Reshaping an antibody against a cyanobacterial DUF4327 protein

The starting design is an antibody Fv that rests its heavy and light chain loops against the helices and loops of a DUF4327 family protein from Cyanophyceae. All structures and binding effects here are computed predictions, not laboratory measurements.

The target sequence: MPLLRQHSIVDIQAEVRGLVDRGFLGRKNRIYELCKHFKPAAWEDMERTLEEHGYLLRDCVGDLMGKEAWLSD

The starting design: VH: QVQLPESGPRLVKPSETLSLTCSVSGESISSGGNIWTWIRQHPGKGLEWIGNILFAGYTYYSPSLKTRLTISIDTSKNQFYLRLNSATAADTAVYYCARRHDDDDDDDDDDEEEEVWGQGTTVTVSS VL: DIVMTQSPLSLPVTPGEPASISCRSSQSLLTRDGGAILDWYLQKPGQSPQLLIYLESNRYSGVPDRFSGSGSGTYFTLKISRVEAEDVGVYYCMQDTVKTYTFGQGTKVEIK

Predicted structure:
Amino acid sequence: MPLLRQHSIVDIQAEVRGLVDRGFLGRKNRIYELCKHFKPAAWEDMERTLEEHGYLLRDCVGDLMGKEAWLSD
Amino acid sequence: QVQLPESGPRLVKPSETLSLTCSVSGESISSGGNIWTWIRQHPGKGLEWIGNILFAGYTYYSPSLKTRLTISIDTSKNQFYLRLNSATAADTAVYYCARRHDDDDDDDDDDEEEEVWGQGTTVTVSS
Amino acid sequence: DIVMTQSPLSLPVTPGEPASISCRSSQSLLTRDGGAILDWYLQKPGQSPQLLIYLESNRYSGVPDRFSGSGSGTYFTLKISRVEAEDVGVYYCMQDTVKTYTFGQGTKVEIK
Repeated sequence: MPLLRQHSIVDIQAEVRGLVDRGFLGRKNRIYELCKHFKPAAWEDMERTLEEHGYLLRDCVGDLMGKEAWLSD
Repeated sequence: QVQLPESGPRLVKPSETLSLTCSVSGESISSGGNIWTWIRQHPGKGLEWIGNILFAGYTYYSPSLKTRLTISIDTSKNQFYLRLNSATAADTAVYYCARRHDDDDDDDDDDEEEEVWGQGTTVTVSS
Repeated sequence: DIVMTQSPLSLPVTPGEPASISCRSSQSLLTRDGGAILDWYLQKPGQSPQLLIYLESNRYSGVPDRFSGSGSGTYFTLKISRVEAEDVGVYYCMQDTVKTYTFGQGTKVEIK
């Protein structure tokens, strides 16, 4: 079976922290709003990883990041 | 302020494509946080979800319609579209477009959860 | 695929009395923060549907406080503490995962 590169939950969390730190995304945004920042195929792969880790597309970005990144802001 | 009139042919012949347009006024269709939706209601029946297109263009389709269904967006015209191929009498319904905006992300933005529906348009599939 | 089942399908009411509509999902709708991705809609006669309750228990803007929602992950209730004549219509629950929306069958509320 051919393997596509798949984002780990840690990779997704790091990307999201980067977007929040640069002001492109807020902690109160919903996870589905991430789709703007990724190509369709990458987004489908991210959705799968998020689902495997119990995240819903309507969950907040802040829940995905864990502790608030307020020290870096 | 946001308005979502549906338009398109009201009579469709069996086996032809059912095509509808939702024209968005009052905001940009590509604004963040928007989920653009098609829903239908058969005569005397309940609501049936057809599909979503997100502000960034990613689509989700009802499994029962997926093989015949295309939802698309044209940001230059501020419109999104429904195409349902191979229409049958079972596709006769009132068709609604709708918008869900879920925006709690802006420090200066007191925007609430917002949902807007079009008035609906009746499409009849008949010879 | 998530199935949503409403009860009752028909609910005759007397103005001033309480009313309750239930909705059951085939899968848990819990969010990570303990709420649920379950909305309630009202479609008044001759109108487009209108949102009443989102994320299980949040009243949409302009919705009177006689409407309330609650739930347990798979079983949800819409309550009207005192029904008014303007509350007639068909009520729908809907699961709202963004990836799919699924409506219940509807509950027709009418004055007895």

Antibody residues carry H: or L: for the heavy or light chain, target residues have no prefix, and numbering is sequential along each chain.

CDR-H1 meets the target at Y32, and CDR-H2 lies along the mostly helical stretch from Y32 to E47. The very acidic CDR-H3 faces the basic K28, R30 and R58, while the light chain mainly covers E51 to D63. Each mutant is built on the running best and compared with it, beginning with this design.

What does L:R32I + L:L55M do, given that L:R32 hydrogen bonds to the H53 backbone and lies against Y55, D59 and D63, while L:L55 grazes R30? Predicted affinity holds level, and the starting design stays. The isoleucine loses the bond to H53 but keeps the other neighbours, and the methionine remains peripheral. That bond appears dispensable here.

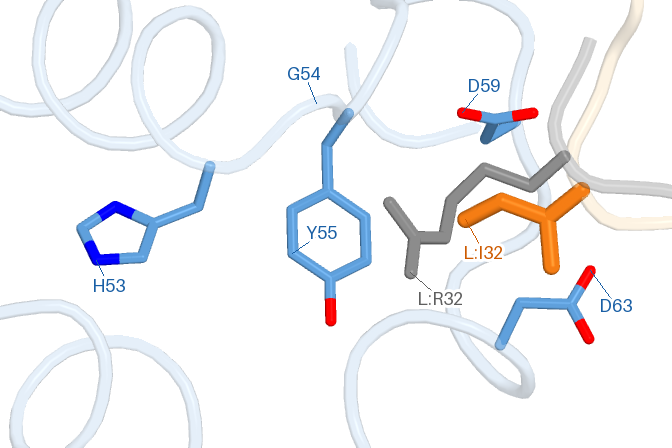
L:R32I beside target H53, Y55, D59 and D63, with the old side chain gray, the new one orange and target residues blue. Dashes in these pictures mark polar contacts in a single prediction; some don't hold up in repeat predictions, and the text doesn't count them.

H:A56 touches C35 and K36, and H:D104 touches K28 and forms a salt bridge with R30. How does H:A56V + H:D104N fare? It is predicted to strengthen binding and becomes the running best. The valine offers more nonpolar surface to the same neighbours, the asparagine hydrogen bonds to the K28 backbone, and H:E113 now pairs with R30. Either substitution could account for the gain.

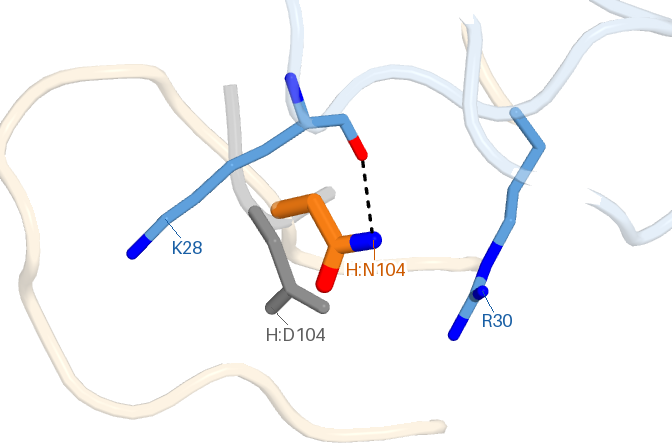
H:D104N with target K28 and R30.

What about H:G32S + H:N34T + L:I37V, where the glycine skims E33, the asparagine has no steady contact and the isoleucine rests on L56 and R58? Predicted affinity rises, and all three are carried forward. H:S32 hydrogen bonds to K36, H:T34 brushes Y32, and L:V37 keeps both neighbours as L:Y101 gains a hydrogen bond to R58. The added polar contacts may be what helps.

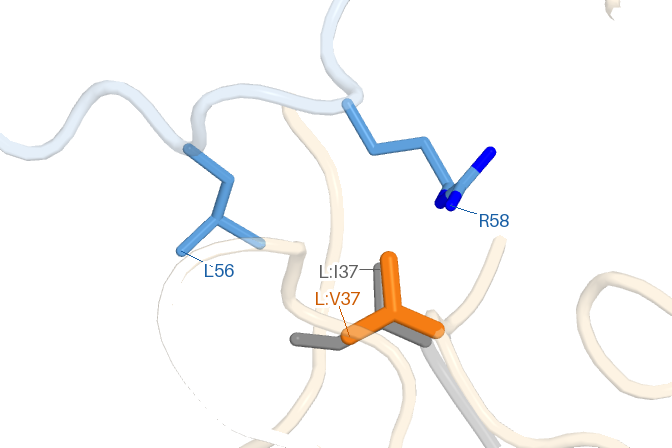
L:I37V with target L56 and R58.

In the running best, H:L54 sits against Y32 and C35, and H:Y58 against W43. What follows from H:L54Y + H:Y58Q? The mutant comes out far behind in the prediction. H:Y54 keeps the leucine's partners, but H:Q58 only skims C35, W43 and E47, and neighbouring CDR-H2 residues lose contacts. Removing the ring beside W43, crowding the loop with a new one, or both could be responsible.

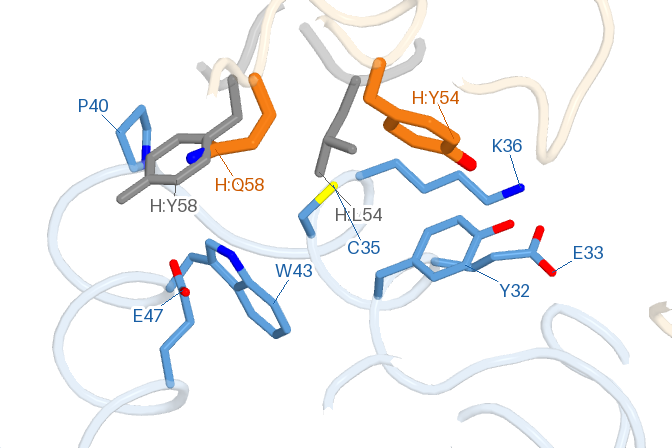
H:L54Y + H:Y58Q among target Y32, C35, W43 and E47.

H:S30 has no steady contact, the H:G33 backbone hydrogen bonds to Y32, and H:R100 sits near the like-charged R58. Does H:S30T + H:G33N + H:R100K change anything? Predicted binding is about the same, so the running best stands. The asparagine keeps the backbone bond and reaches E33, but some polar contacts elsewhere disappear. The threonine stays out of contact, and the lysine leaves a positive charge beside R58.

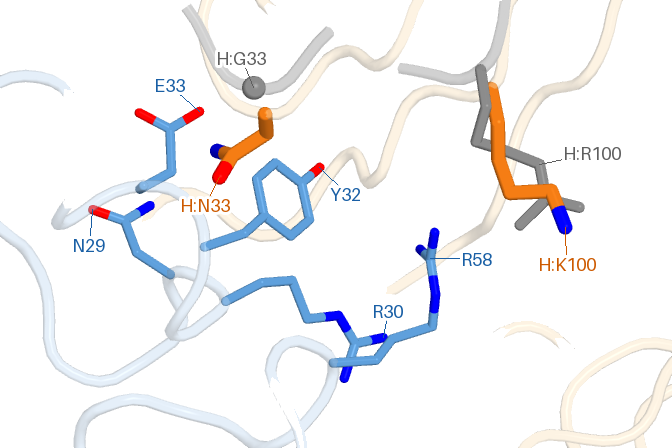
H:G33N + H:R100K near target Y32, E33 and R58.

And H:S31R + H:G33N, which replaces that same glycine along with another serine lacking a steady partner? The prediction is again level, and neither is kept. The arginine finds no partner. H:N33 bonds through its backbone to Y32 and E33, while H:F55 loses contact with both, so gains and losses may cancel.

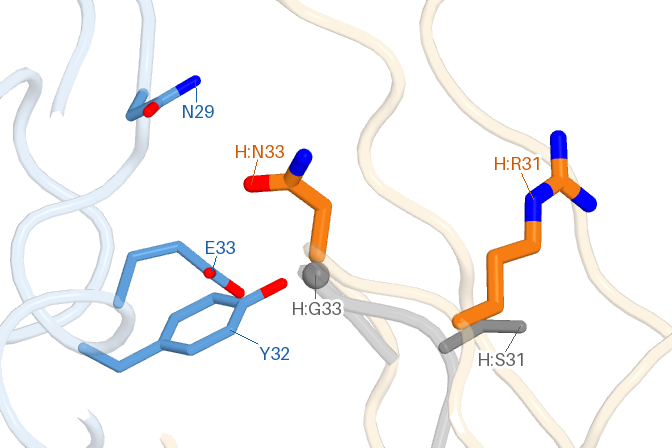
H:S31R + H:G33N with target N29, Y32 and E33.

H:I35 leans on Y32, and H:F55 spreads across Y32, E33, C35 and K36. What happens with H:I35V + H:F55S? This mutant is more likely to bind, by the model, and becomes the running best. The valine still meets Y32, while the serine has no steady contact. The H:G33 backbone gains a bond to E33 and H:Y58 reaches C35, though H:S32 and H:V56 give up contacts. Smaller side chains may let the loops settle better, but the contacts alone do not explain the gain.

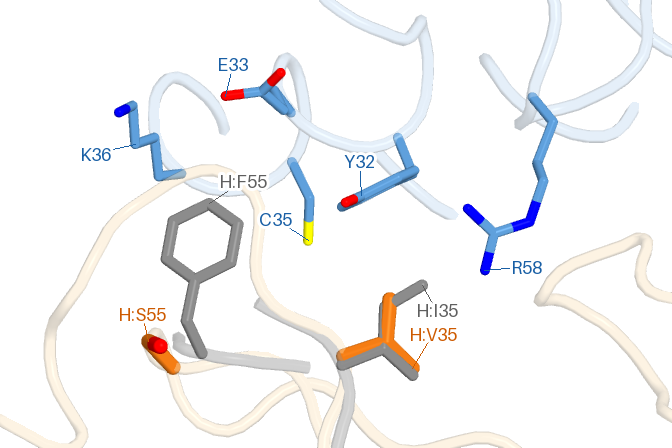
H:I35V + H:F55S beside target Y32, E33, C35 and K36.

How does H:R100L + L:R32S do, replacing the arginine near R58 and the one spanning H53, Y55, D59 and D63? Predicted affinity falls sharply. The leucine makes no steady contact, and the serine holds D59 and hydrogen bonds to D63 but loses H53 and Y55. Since the tolerated L:I32 kept Y55, covering that ring may matter, although H:R100L could also be at fault.

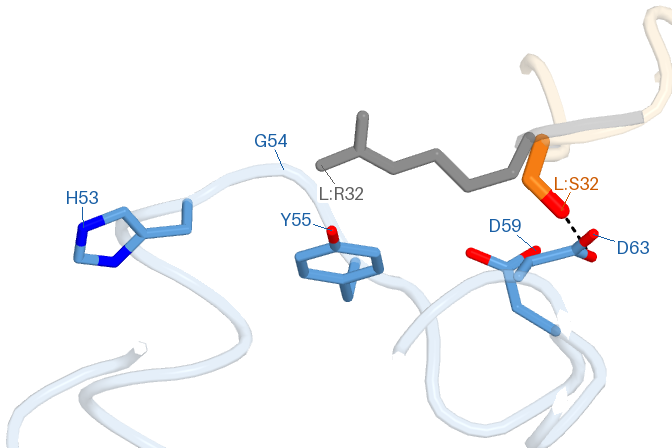
L:R32S beside target H53, Y55, D59 and D63.

H:Y58 now lies against C35, P40 and W43 and hydrogen bonds to E47. H:V35 touches Y32, and H:N104 meets K28 and N29. What comes of H:V35T + H:Y58F + H:N104G? It is predicted to weaken binding greatly. The phenylalanine still sits against P40 and W43 and adds E44, but the threonine and glycine make only glancing contacts. Looser contact around Y32 and K28 is a plausible cause.

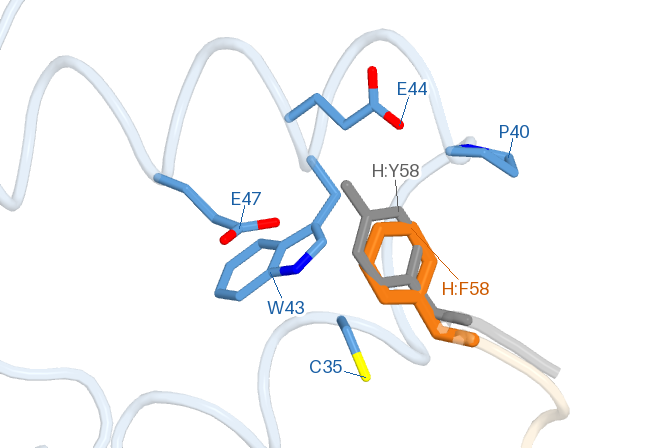
H:Y58F among target C35, P40, W43, E44 and E47.

What of H:Y58S + H:D108I, which changes the same tyrosine and an aspartate at the edge of K28? The mutant is much less likely to bind, by the model. The serine scarcely reaches C35 and W43, and the isoleucine has no steady partner. Serine is probably too small to cover the surface under the ring, though CDR-H3 also loses a negative charge.

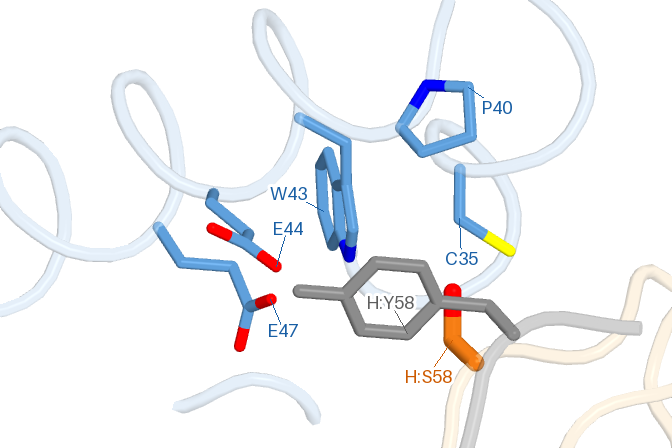
H:Y58S with target C35, P40, W43 and E47.

L:L30 lightly touches L56, and L:T97 brushes L56 and L57. Where does L:L30S + L:T97P land? It comes out behind in the prediction. Both new residues remain marginal, but L:D96 no longer nestles against R58 and L:Y101 loses its hydrogen bond there, even as other salt bridges to R58 form. Proline restricts the backbone and may reshape CDR-L3, or the leucine may have supported CDR-L1.

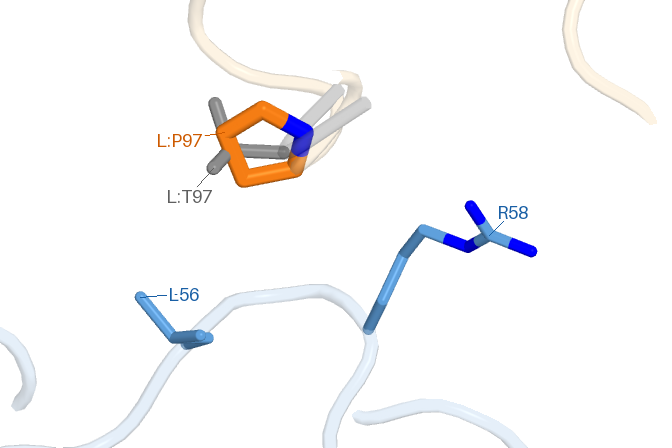
L:T97P near target L56 and R58.

H:V56 touches K36, H:N104 meets K28 and N29, and L:K99 forms a salt bridge with E51. What does H:V56T + H:N104Y + L:K99F bring? Predicted affinity drops steeply. The model cannot place this mutant on the target reliably, so there are no new contacts to interpret and no way to assign blame.

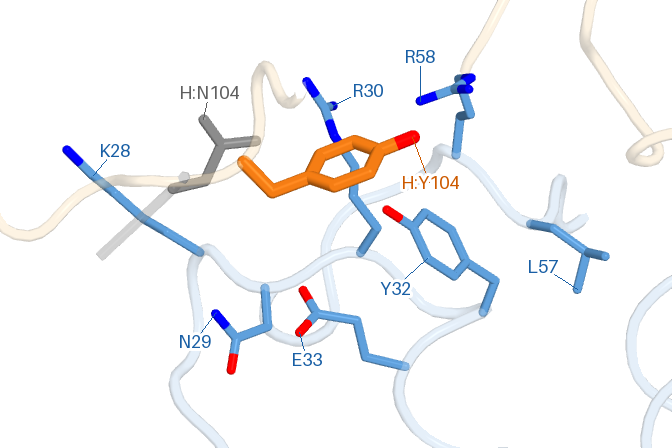
H:N104Y, overlaid on the running best's pose, near target K28, N29 and R30.

What is the effect of H:S32T + H:Y60N, when the serine skims E33 and K36 and the tyrosine hydrogen bonds to W43 and E47? Binding is predicted to weaken substantially. The threonine behaves much like the serine, but the asparagine loses those hydrogen bonds and only grazes E47. Although polar, it probably lacks the tyrosine's reach.

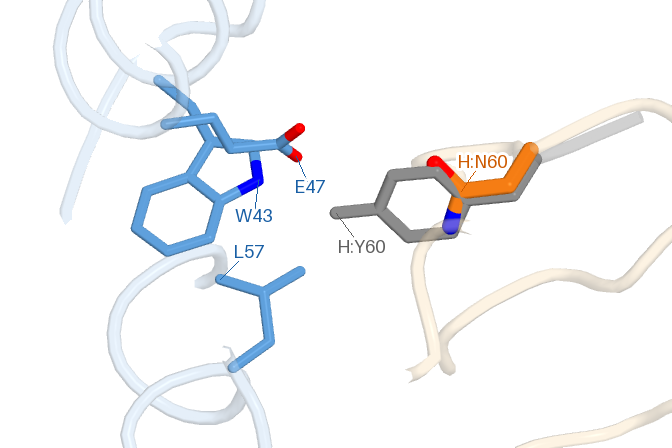
H:Y60N beside target W43, E47 and L57.

H:L54 contacts Y32 and C35, and L:V37 contacts L56 and R58. How does H:L54V + L:V37Q compare? It is about even in the prediction and is not adopted. The valine keeps only Y32 and the glutamine only L56. New hydrogen bonds from H:T34 to Y32 and from H:Y58 to the C35 backbone may offset the losses.

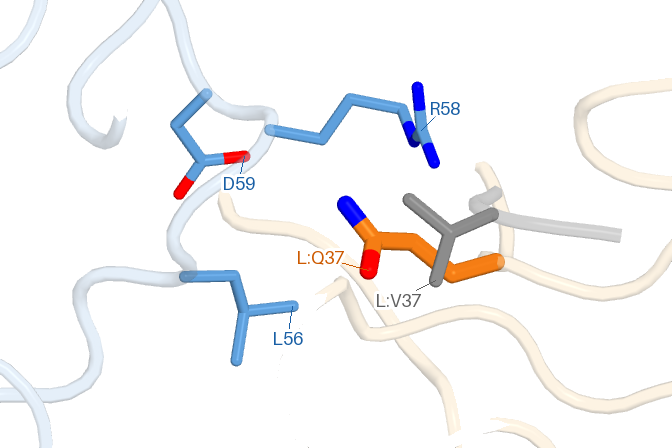
L:V37Q with target L56, R58 and D59.

What about H:Y58N + L:L55I, replacing the ring over C35, P40 and W43 and the leucine on the fringe of R30? Predicted affinity falls a long way. The asparagine retains only C35, while the isoleucine is as peripheral as the leucine. Losing the ring's broad contact is the likelier cause.

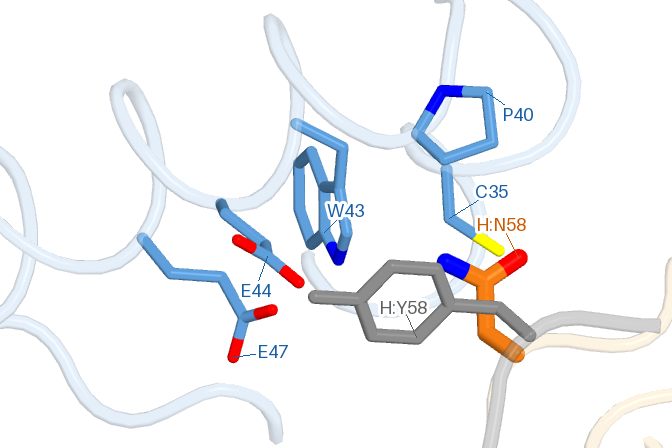
H:Y58N with target C35, P40, W43 and E47.

H:Y58 bonds to the acidic E47, L:K99 pairs with E51, and H:S32 brushes E33 and K36. How does H:S32G + H:Y58K + L:K99F turn out? It finishes far behind in the prediction. H:K58 forms a salt bridge with E47 and touches C35 and W43, but loses P40. L:F99 trades E51 for Y32, L57 and R58, and the glycine skims E33. The new contacts apparently cannot make up for what is lost.

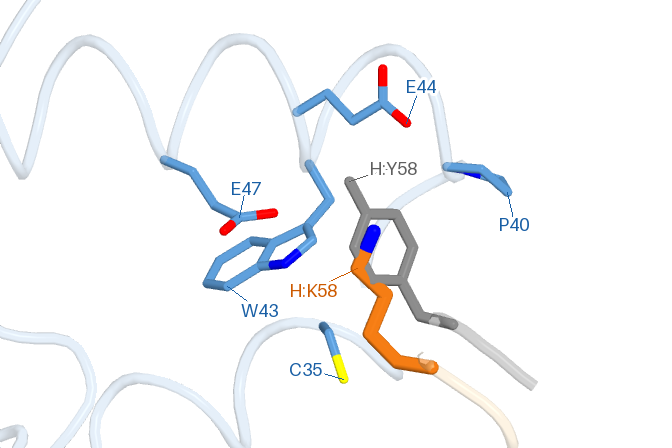
H:Y58K among target C35, P40, W43, E44 and E47.

H:D102 forms salt bridges with R30 and R58 and hydrogen bonds to Y32, while H:L54 touches Y32 and C35. What does H:L54Y + H:D102N do? By the model, binding becomes much less likely. The tyrosine keeps the leucine's neighbours, but the asparagine merely rests against R30. Losing the charge between the arginines is a reasonable explanation, although H:L54Y also appeared in an earlier large predicted loss.

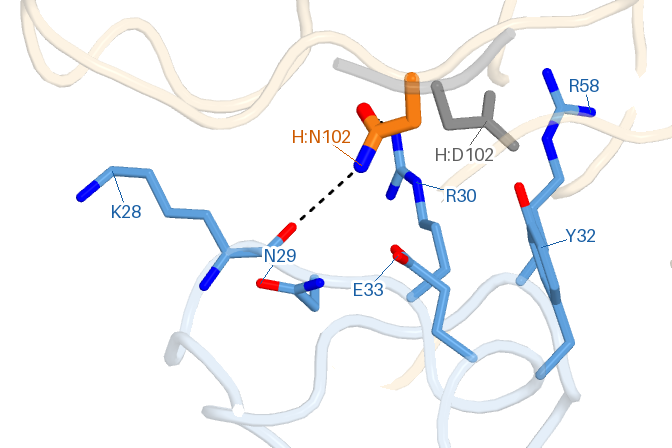
H:D102N near target R30, Y32 and R58.

What happens with H:Y58F + L:T97N, which removes the hydroxyl bonded to E47 and replaces a threonine brushing L56 and L57? Predicted affinity is essentially unchanged, and the running best stays. The phenylalanine covers C35, P40, W43 and E44, and the asparagine touches L56 and hydrogen bonds to the backbone of L57 and R58. The ring seems to matter more than its hydroxyl, unless the asparagine is masking a cost.

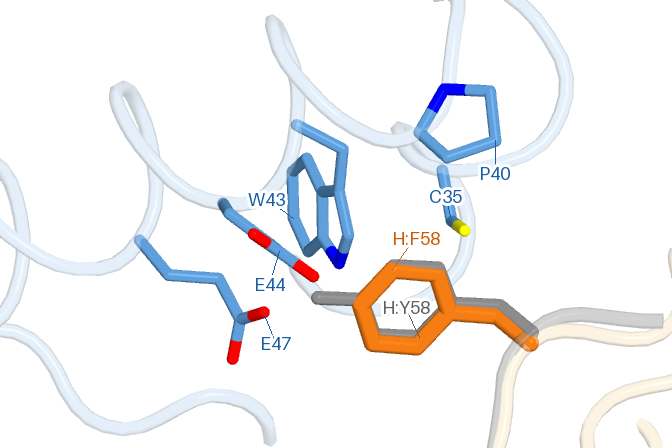
H:Y58F beside target C35, P40, W43, E44 and E47.

The best design overall carries H:G32S + H:N34T + H:I35V + H:F55S + H:A56V + H:D104N + L:I37V. It comes out far ahead of the start in the prediction, with a confidently modelled interface.

Its sequence: VH: QVQLPESGPRLVKPSETLSLTCSVSGESISSSGTVWTWIRQHPGKGLEWIGNILSVGYTYYSPSLKTRLTISIDTSKNQFYLRLNSATAADTAVYYCARRHDDNDDDDDDDEEEEVWGQGTTVTVSS VL: DIVMTQSPLSLPVTPGEPASISCRSSQSLLTRDGGAVLDWYLQKPGQSPQLLIYLESNRYSGVPDRFSGSGSGTYFTLKISRVEAEDVGVYYCMQDTVKTYTFGQGTKVEIK

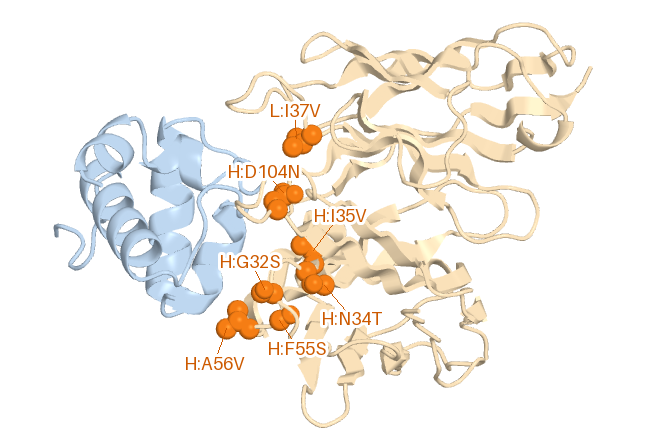
The final complex, with the target pale blue, the antibody pale orange and side chains that differ from the start as orange spheres.

Every mutant combines substitutions, so lessons about single positions are inferences. Most consistently, the predictions favor an aromatic ring at H:58, over C35, P40 and W43. Phenylalanine can be tolerated, whereas glutamine, serine, asparagine and lysine each appear in a mutant with a large predicted loss. Nearby, they favor tyrosine at H:60 to reach W43 and E47, modest aliphatic side chains at H:35, H:54 and H:56 around Y32, C35 and K36, and a small residue at H:55.

For the basic patch of K28, R30 and R58, the predictions favor acidic partners at H:102, H:111, H:113 and L:96, with neutral asparagine suiting H:104. L:V37, L:V98 and L:Y101 complete the surroundings of R58. The favored light chain also keeps lysine at L:99 opposite E51 and a side chain at L:32 large enough to reach Y55. The changes to avoid, by the model, are removing the rings at H:58 or H:60, neutralizing H:D102 and, more tentatively, placing tyrosine at H:54, proline at L:97 or phenylalanine at L:99.